# Reading a minibinder interface on a Knr4/Smi1-like protein

The surface this binder covers brings together a helix near the start of the target chain, the hydrophobic tail at its end, and nearby strand and loop residues. The target is a Knr4/Smi1-like domain-containing protein, and the binder is a helical miniprotein of 92 residues. All structures and outcomes here are computed, with the interface judged from predicted models and nothing measured.

Target sequence: MWKNMILEIGDILKSVNYKLNTPATDTEVQRLREHVKEKFNVDLPSEYEEFLKTVNGLDFDGLVLYGVDSSLLETKKDEHICGFIDTNEIWYENEFQKEYLFFGDSNIAWFCKSLSDGTYLELDKPSGTVMNTYNDFNTMLEEALKITLL

Starting binder sequence: MEELIETVRTFLELKAAGELDEESKEVIFSRLEQIIEENGLSNAQLFMLAHSSGEFTEEEVRAVRRDFVIYLLAKKKRREAYIKRTGRPPPR

The predicted pose of the binder on its target:
């Protein structure tokens, strides 16, 4: 489902001699999981971990989906990765944003999980108004990717 | 709105005629970039407007958007290569 959209994005990137980010390894995802638990006292959704093992973050047509931070990678890569921890720490400079775990953003939206009730949300940037709700990570991911692929 | 519709129509007409070359794409896509900039739009908003006009099918809009995104990526790649080679942003 969303994996087919990733393949479509990969085909587009290939036509200009770009490629998708290298998938994160099991070790790299485990490191992220441990650091996220330590820093934010939250668990990563298993569906997000599966995304990372498919493609380690994405920056495509205005959509940014976060990946395993470069400092946690087993090998240095010449790839642009918007780090999950680093980016959430930036958002958390605003106190109200600490009620969410952020997975990605565009110029007009944040894609996140509410830590109070576990729902997945699209929030308006910068107002924080809830624009859409989703039952799980994969549904939110599919809708975000559809916006880039119409 | 008229400019957007005409630009998209021109793309589709040239493509159907087998006359869509790189020079034509440059003209068409630079015009789409200009429309975006002048109106403060995202790419998604631009193509949502094109679709909502009723003049184009979803498949037609997707085809224009796909090539536009490829154009933008190629342009970004050329800019990045220039900066890496020279240490300065390209003049234009």
């Amino acid at each position: 489902m969303w994996k087919n959209m990733i393949l479509e994005i990969g085909d587009i990137l290939k036509s200009v001699n770009y490629k998708l980010n290298t998938p994160a390894t099991d070790t790299e995802v485990q490191r992220l999981r441990e650091h996220v638990k330590e820093k934010f006292n939250v668990d990563l959704p298993s569906e997000y971990e599966e995304f990372l093992k498919t493609v380690n973050g994405l920056d495509f047509d205005g959509l940014v989906l976060y990946g395993v931070d470069s400092s946690l990678l087993e090998t240095k890569k010449d790839e642009h990765i918007c780090g999950f921890i680093d980016t959430n720490e930036i958002w958390y400079e605003n106190e109200f944003q600490k009620e969410y775990l952020f997975f990605g953003d565009s110029n007009i939206a944040w894609f996140c999980k509410s830590l109070s009730d576990g729902t997945y949300l699209e929030l308006d940037k910068p107002s924080g108004t809830v624009m859409n709700t989703y039952n799980d990570f994969n549904t939110m991911l599919e809708e975000a990717l559809k916006i880039t692929l119409l | 709105m008229e400019e957007l519709i005409e630009t998209v129509r021109t793309f589709l007409e040239l493509k159907a005629a087998g006359e869509l070359d790189e020079e034509s794409k440059e003209v068409i896509f630079s015009r789409l970039e200009q429309i975006i900039e002048e109106n403060g739009l995202s790419n998604a908003q631009l193509f949502m407007l094109a679709h909502s006009s009723g003049e184009f099918t979803e498949e037609e809009v997707r085809a224009v958007r796909r090539d536009f995104v490829i154009y933008l990526l190629a342009k970004k790649k050329r800019r990045e290569a220039y900066i890496k080679r020279t240490g300065r942003p390209p003049p234009r």

Each step changes the binder and compares the result with the reference, meaning the best design so far.

## Helix 4 and the target surface beneath it

Step 1 changes arginine 65 to tyrosine in the binder's helix 4. The arginine forms a salt bridge with target Asp61, hydrogen-bonds to the backbone of Ile147 and Thr148, and rests against Thr148 and Leu150. Is the variant a poorer predicted binder than the reference?

Prediction: Yes, a poorer binder, with no reliably modelled complex. Tyrosine probably cannot replace a positive group that links an acid to the tail's backbone. The starting design remains the reference.

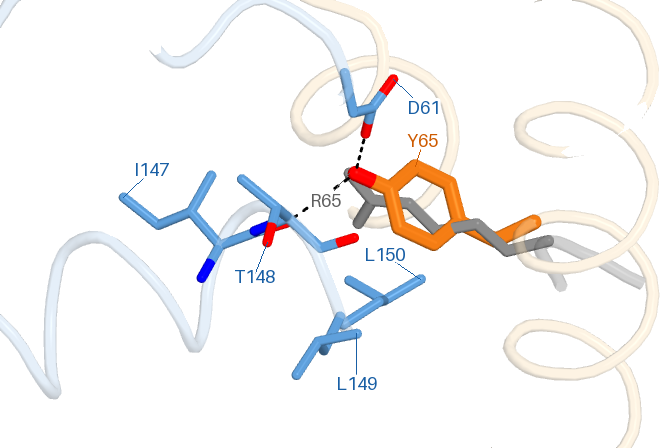
Arginine 65 to tyrosine near target Asp61 and Ile147 to Leu150, with the old side chain gray, the new one orange and target residues blue. These views use one predicted model apiece and draw its polar contacts as dashes; a bond that most other predictions lack is treated as absent in the text.

Step 2 changes alanine 74 to isoleucine, lysine 76 to glutamate and lysine 84 to tyrosine, all in helix 4. The alanine grazes target Val16, while neither lysine has a lasting target contact. Keep or toss, binding-wise?

Prediction: Toss; binding worsens. The binder's placement becomes uncertain, and the loss cannot be assigned to any one change.

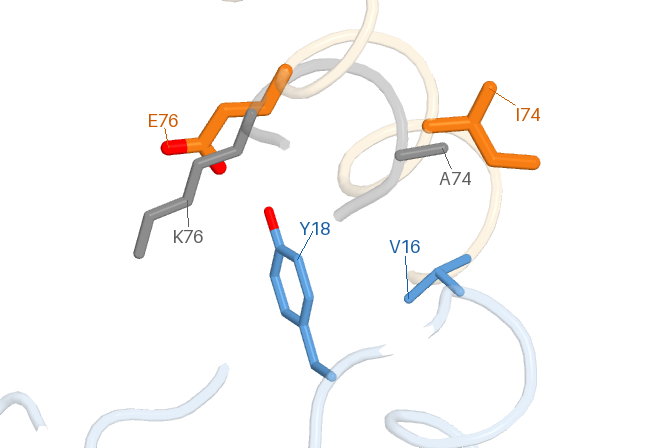
Alanine 74 to isoleucine and lysine 76 to glutamate, with target Val16 and Tyr18.

Step 3 changes arginine 66 to methionine in helix 4, where the arginine lies against target Ile12. How does this variant fare against the reference?

Prediction: It fares far worse, and the model finds no convincing arrangement. Methionine ought to suit an isoleucine neighbour, so the lost charge may matter: the target's acidic Glu8 and Asp11 are nearby.

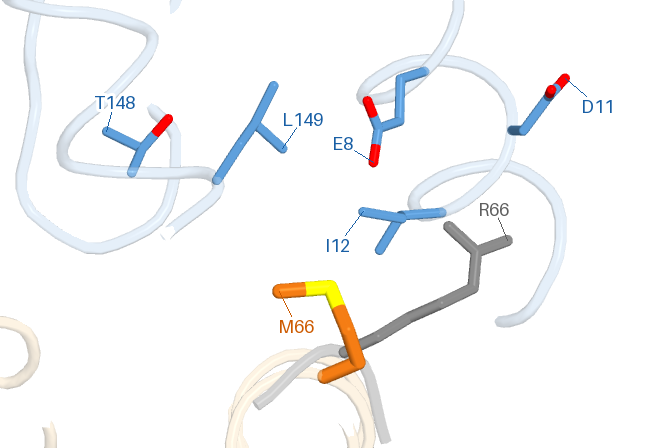
Arginine 66 to methionine, with target Glu8, Asp11, Ile12, Thr148 and Leu149.

Step 4 changes alanine 74 to phenylalanine, this time alone. The alanine only brushes target Val16. Can I order this without worrying about losing predicted binding?

Prediction: No, binding likely drops sharply. No dependable complex emerges, perhaps because a large ring has too little room here.

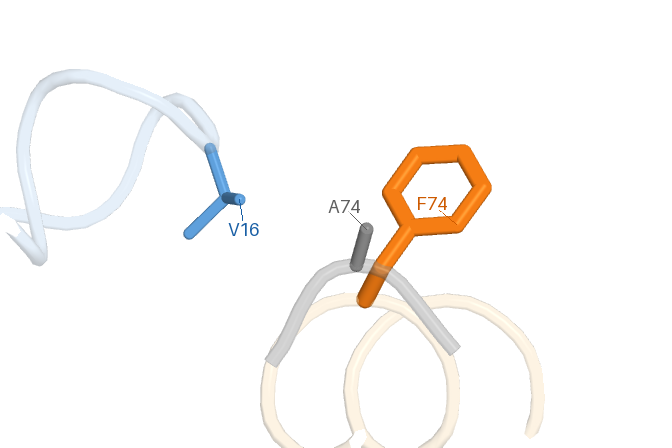
Alanine 74 to phenylalanine beside target Val16.

Step 5 changes isoleucine 70 to phenylalanine in helix 4. The isoleucine lightly meets target Ile12, Ser15 and Val16. Is this variant expected to bind more poorly than the reference?

Prediction: Yes, more poorly, and its position on the target is doubtful. Both side chains are hydrophobic, which suggests a problem of size or shape against the target helix.

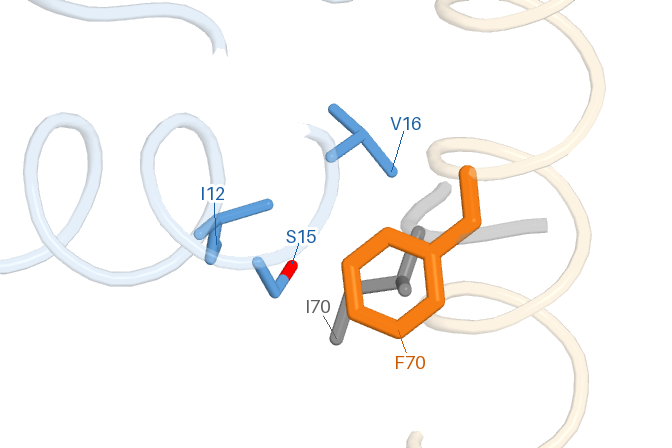
Isoleucine 70 to phenylalanine, with target Ile12, Ser15 and Val16.

Step 6 changes arginine 66 to tyrosine, again replacing the side chain that leans on target Ile12. For binding, keep or toss?

Prediction: Toss; binding worsens greatly, with no trustworthy model of the complex. Neither a flexible hydrophobic chain nor an aromatic ring substitutes for this arginine, consistent with a preference for positive charge near the target's acids.

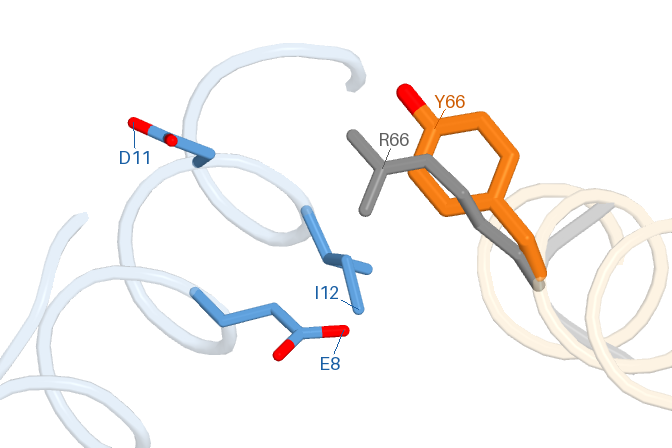
Arginine 66 to tyrosine, laid onto the earlier design's pose, with target Glu8, Asp11 and Ile12.

## Helices 3 and 4 around the target's tail and Asp61

Step 7 changes histidine 51 to tyrosine in helix 3. The histidine makes no consistent contact with the target. How does the variant compare with the reference?

Prediction: It fares better and becomes the reference. The tyrosine has no consistent target contact in this model either, so the contacts do not explain the gain.

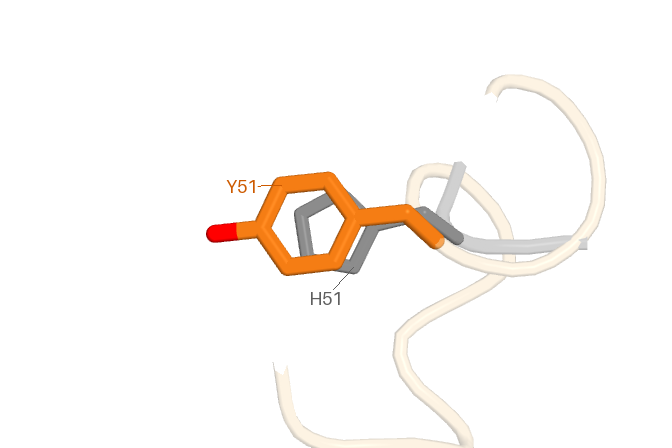
Histidine 51 to tyrosine, with no target residue close enough to be drawn.

Step 8 changes phenylalanine 47 to tyrosine in helix 3, with arginine 65 to leucine and alanine 74 to serine in helix 4. The phenylalanine skims target Leu150, the arginine links Asp61 to the tail, and the alanine skims Val16. Can I order this and expect binding to hold?

Prediction: No, binding likely falls steeply, and the complex cannot be modelled with confidence. Losing the arginine is a plausible cause given step 1, but the other changes may contribute.

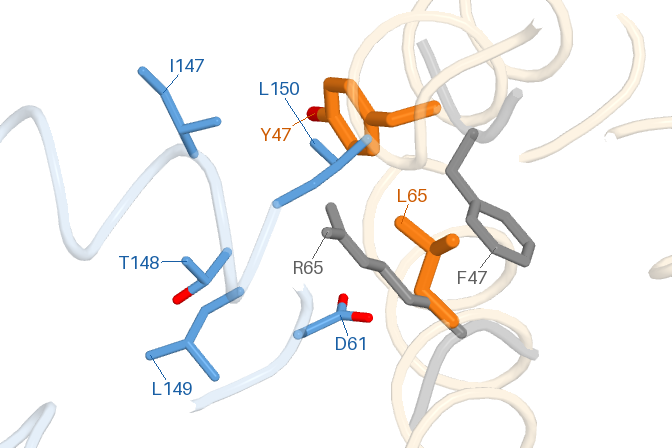
Arginine 65 to leucine and phenylalanine 47 to tyrosine, laid onto the earlier design's pose, with target Asp61 and Ile147 to Leu150.

Step 9 changes leucine 72 to glutamine in helix 4. The leucine has no regular partner on the target. Is the variant a poorer predicted binder than the reference?

Prediction: No, it is a far better binder and becomes the reference, carrying Tyr51 along. The glutamine just reaches target Asp61. A polar amide may suit that charged neighbourhood better than leucine does, although so faint a contact hardly explains so large a gain.

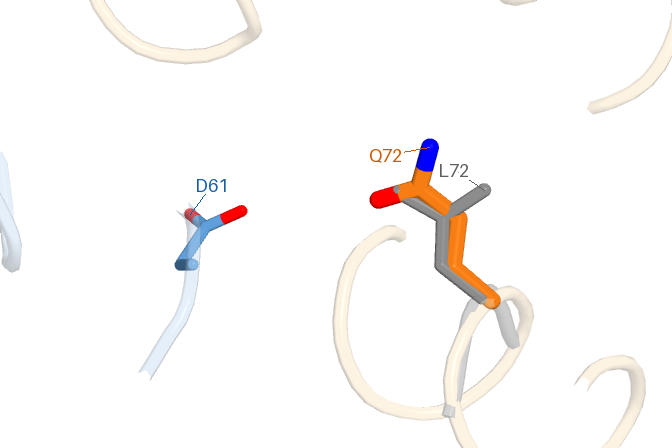
Leucine 72 to glutamine near target Asp61.

Step 10 changes alanine 44 to asparagine in helix 3. In the current reference, the alanine sits in light contact with target Ile147. Keep or toss, binding-wise?

Prediction: Toss; binding worsens. The asparagine presses against Ile147 and hydrogen-bonds to its backbone, but binder Val69 loses contact with target Asp61. The larger side chain may shift the binder, costing more than the new bond returns.

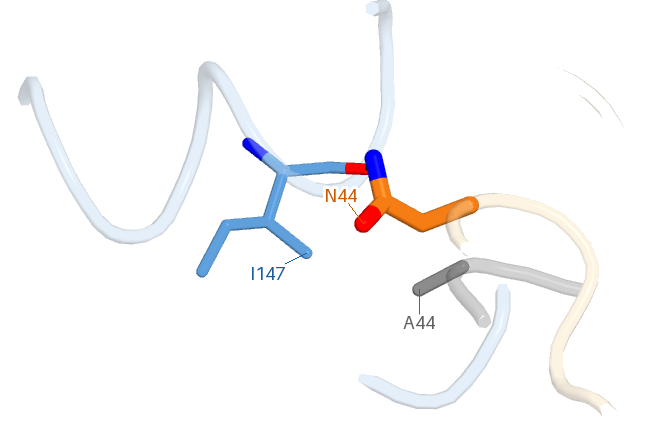
Alanine 44 to asparagine beside target Ile147.

Step 11 changes arginine 62 to lysine in helix 4. The arginine forms a salt bridge with target Glu8, hydrogen-bonds to the backbone of Leu149, and lies against Leu149 and Leu150. How does this variant fare?

Prediction: It fares far worse than the reference. The lysine retains only the Leu150 contact, while binder Met48 parts from target Leu150 and binder Val69 from target Asp61. Charge alone seems insufficient: arginine's longer reach and broad guanidinium group probably let it engage the target's helix and tail together.

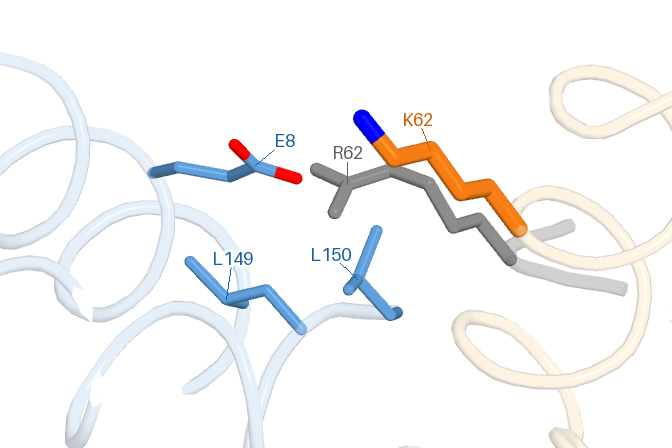
Arginine 62 to lysine, with target Glu8, Leu149 and Leu150.

Step 12 changes arginine 65 to valine. Besides pairing with target Asp61 and resting on the tail, the arginine now hydrogen-bonds to the backbone of Ile147, Thr148 and Leu150. Is this safe to order, as far as predicted binding goes?

Prediction: No, binding likely drops a long way, and the binder has no clear placement. Short, nonpolar valine presumably supplies neither the reach nor the polar bonds this site favors.

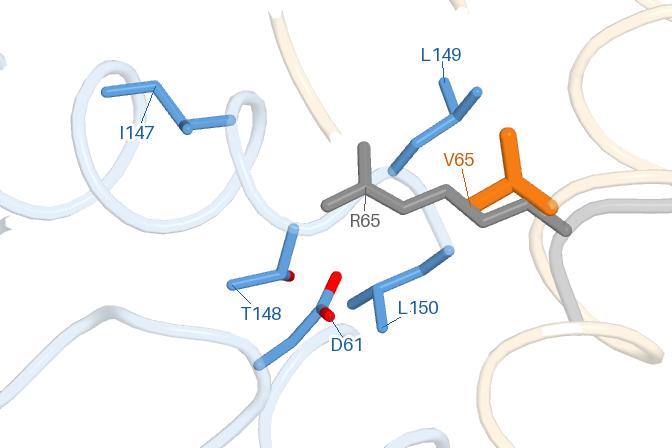
Arginine 65 to valine, with target Asp61 and Ile147 to Leu150.

## The target's loops and their neighbours

Step 13 changes lysine 15 to arginine in the binder's helix 1, serine 42 to aspartate in the loop before helix 3, and leucine 49 to lysine in helix 3. None of the old residues holds a persistent target contact. Is this variant predicted to be a poorer binder than the reference?

Prediction: No, it is a better binder, and all three changes enter the reference. Binder Asp42 hydrogen-bonds to target Asn107, while Arg15 and Lys49 still lack stable target contacts. A carboxylate is a good partner for an asparagine amide, but this step cannot isolate its contribution.

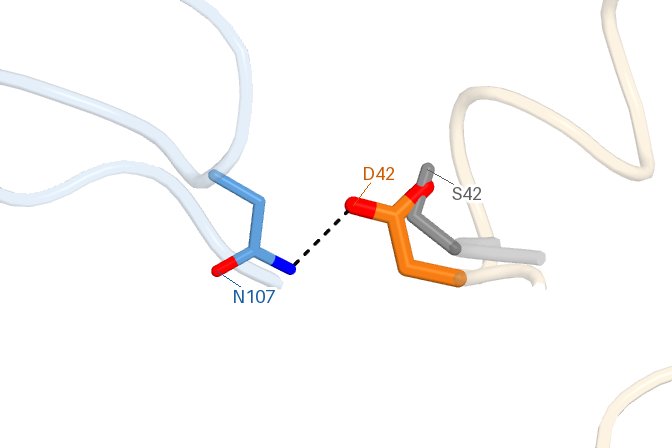
Serine 42 to aspartate beside target Asn107.

Step 14 changes arginine 65 to lysine, at the position joining target Asp61 to the tail's backbone. For binding, keep or toss?

Prediction: Toss; binding worsens. Lysine preserves the salt bridge, the backbone hydrogen bonds and the Leu150 contact, but no longer rests on Thr148. Binder Arg62 gains a backbone hydrogen bond to target Leu149 while losing its packing there, and binder Val61 and Val69 lose target Leu150 and Asp61, respectively. Positive charge appears to preserve the arrangement, with arginine's shape giving the closer fit.

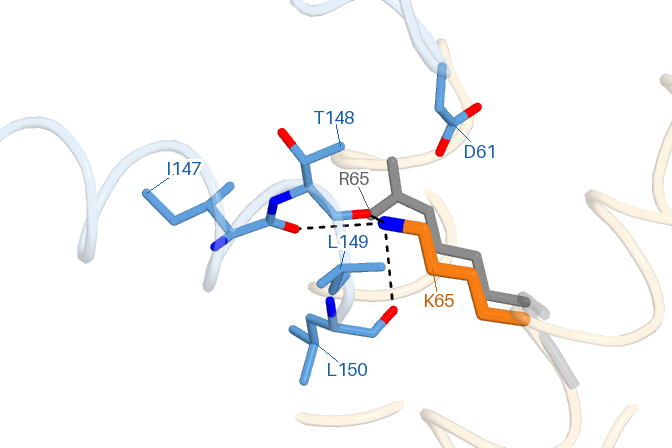
Arginine 65 to lysine, with target Asp61 and Ile147 to Leu150.

Step 15 changes glutamate 3 to leucine in helix 1, asparagine 43 to alanine in helix 3, and threonine 86 to asparagine in helix 4. Of the old residues, only Asn43 steadily touches the target, lying against Asp61 and hydrogen-bonding to it. How does this variant compare with the reference?

Prediction: It fares far worse and yields no credible complex. Removing the bond to Asp61 is the likeliest explanation, though that change is not tested alone.

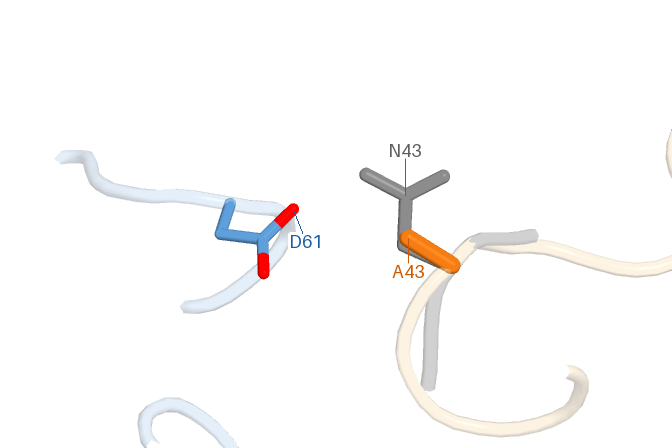
Asparagine 43 to alanine beside target Asp61.

Step 16 changes arginine 65 to glutamate, replacing the partner of target Asp61 and the tail's backbone. Can I order this without risking predicted binding?

Prediction: No, binding likely drops severely, and the docking is unreliable. Glutamate probably repels Asp61, and it cannot donate hydrogen bonds to backbone carbonyls.

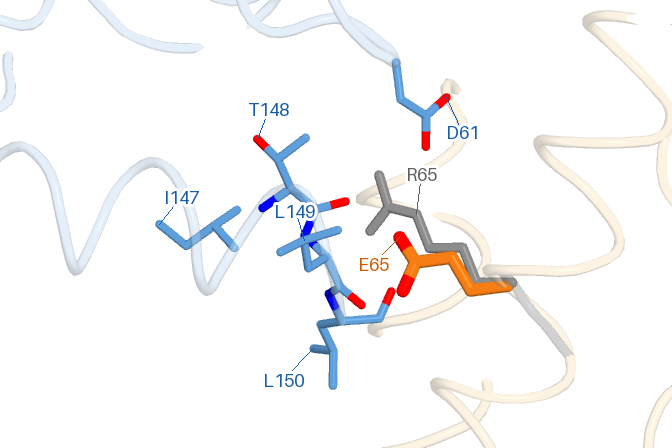
Arginine 65 to glutamate, laid onto the earlier design's pose, with target Asp61 and Ile147 to Leu150.

Step 17 changes lysine 77 to arginine in helix 4. The lysine hydrogen-bonds to the backbone of target Val16 and lies along Tyr18. Is the variant expected to be a poorer binder than the reference?

Prediction: No, an equivalent binder, so the reference keeps its lysine. Arginine maintains those interactions and also touches target Asn17 and hydrogen-bonds to its backbone. Either long, basic side chain seems adequate, and the added contacts bring no clear benefit.

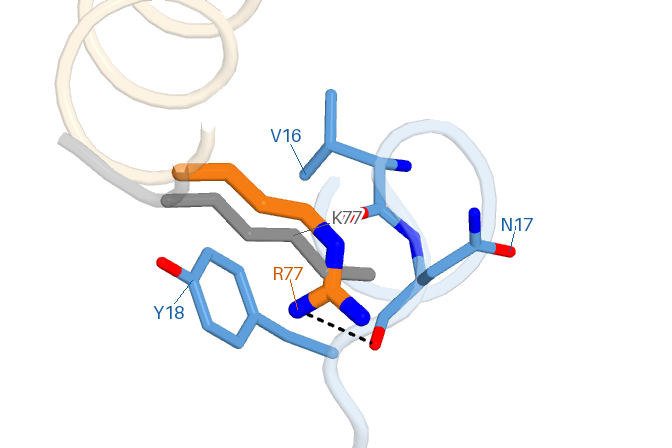
Lysine 77 to arginine, with target Val16, Asn17 and Tyr18.

Step 18 changes arginine 65 to tyrosine, repeating step 1 on the current reference. The arginine still ties target Asp61 to the tail. Keep or toss, binding-wise?

Prediction: Toss; binding worsens greatly, again without a well-defined complex. The gains elsewhere apparently cannot compensate for losing this arginine.

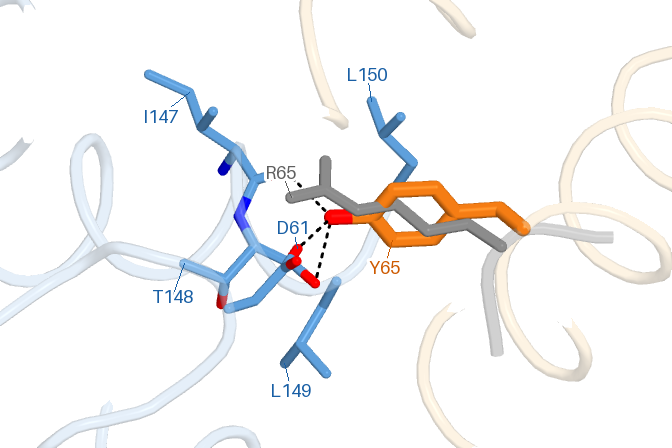
Arginine 65 to tyrosine in step 18, with target Asp61 and Ile147 to Leu150.

## The whole interface

The best design comes from step 13. It carries lysine 15 to arginine, serine 42 to aspartate, leucine 49 to lysine, histidine 51 to tyrosine and leucine 72 to glutamine. Its predicted binding is far better than the starting design's, and its interface is modelled with confidence. In this model, binder Tyr51 does rest against target Leu150.

Final binder sequence: MEELIETVRTFLELRAAGELDEESKEVIFSRLEQIIEENGLDNAQLFMKAYSSGEFTEEEVRAVRRDFVIYQLAKKKRREAYIKRTGRPPPR

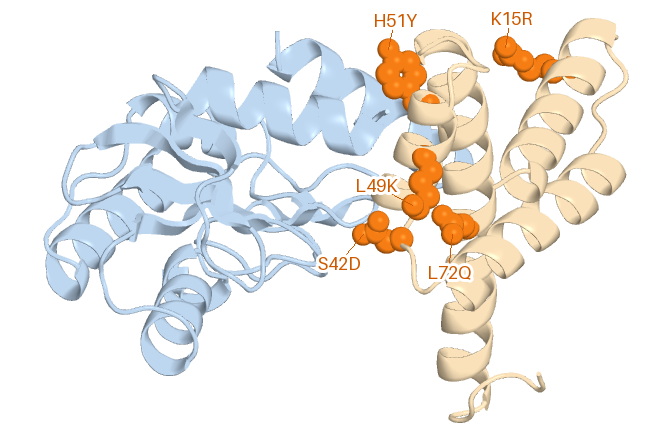
The whole final complex, with the target pale blue, the binder pale orange and side chains that differ from the start as orange spheres.

The predictions favor a binder built around the arginines of helix 4. Arg65 joins target Asp61 to the tail's backbone, Arg62 joins target Glu8 to the tail's leucines, and Arg66 covers target Ile12. Every replacement tried at these positions lowers predicted binding, including lysine at 62 and 65.

Around them, binder Met48, Tyr51 and Val61 offer nonpolar surface to target Leu150, Val69 meets target Phe60 and Asp61, and Leu73 covers target Val16 and Tyr18. Polar partners complete the modelled interface: binder Asn43 for target Asp61, Asp42 for target Asn107, Glu80 for target Tyr18, and lysine or arginine at 77 for the backbone of target Val16. Glutamine is strongly preferred to leucine at binder position 72.

The predictions argue against phenylalanine at binder positions 70 and 74, asparagine in place of the small alanine at 44, and above all an uncharged or acidic side chain at 65. They favor preserving the arginines and seeking gains at positions that have little target contact to lose.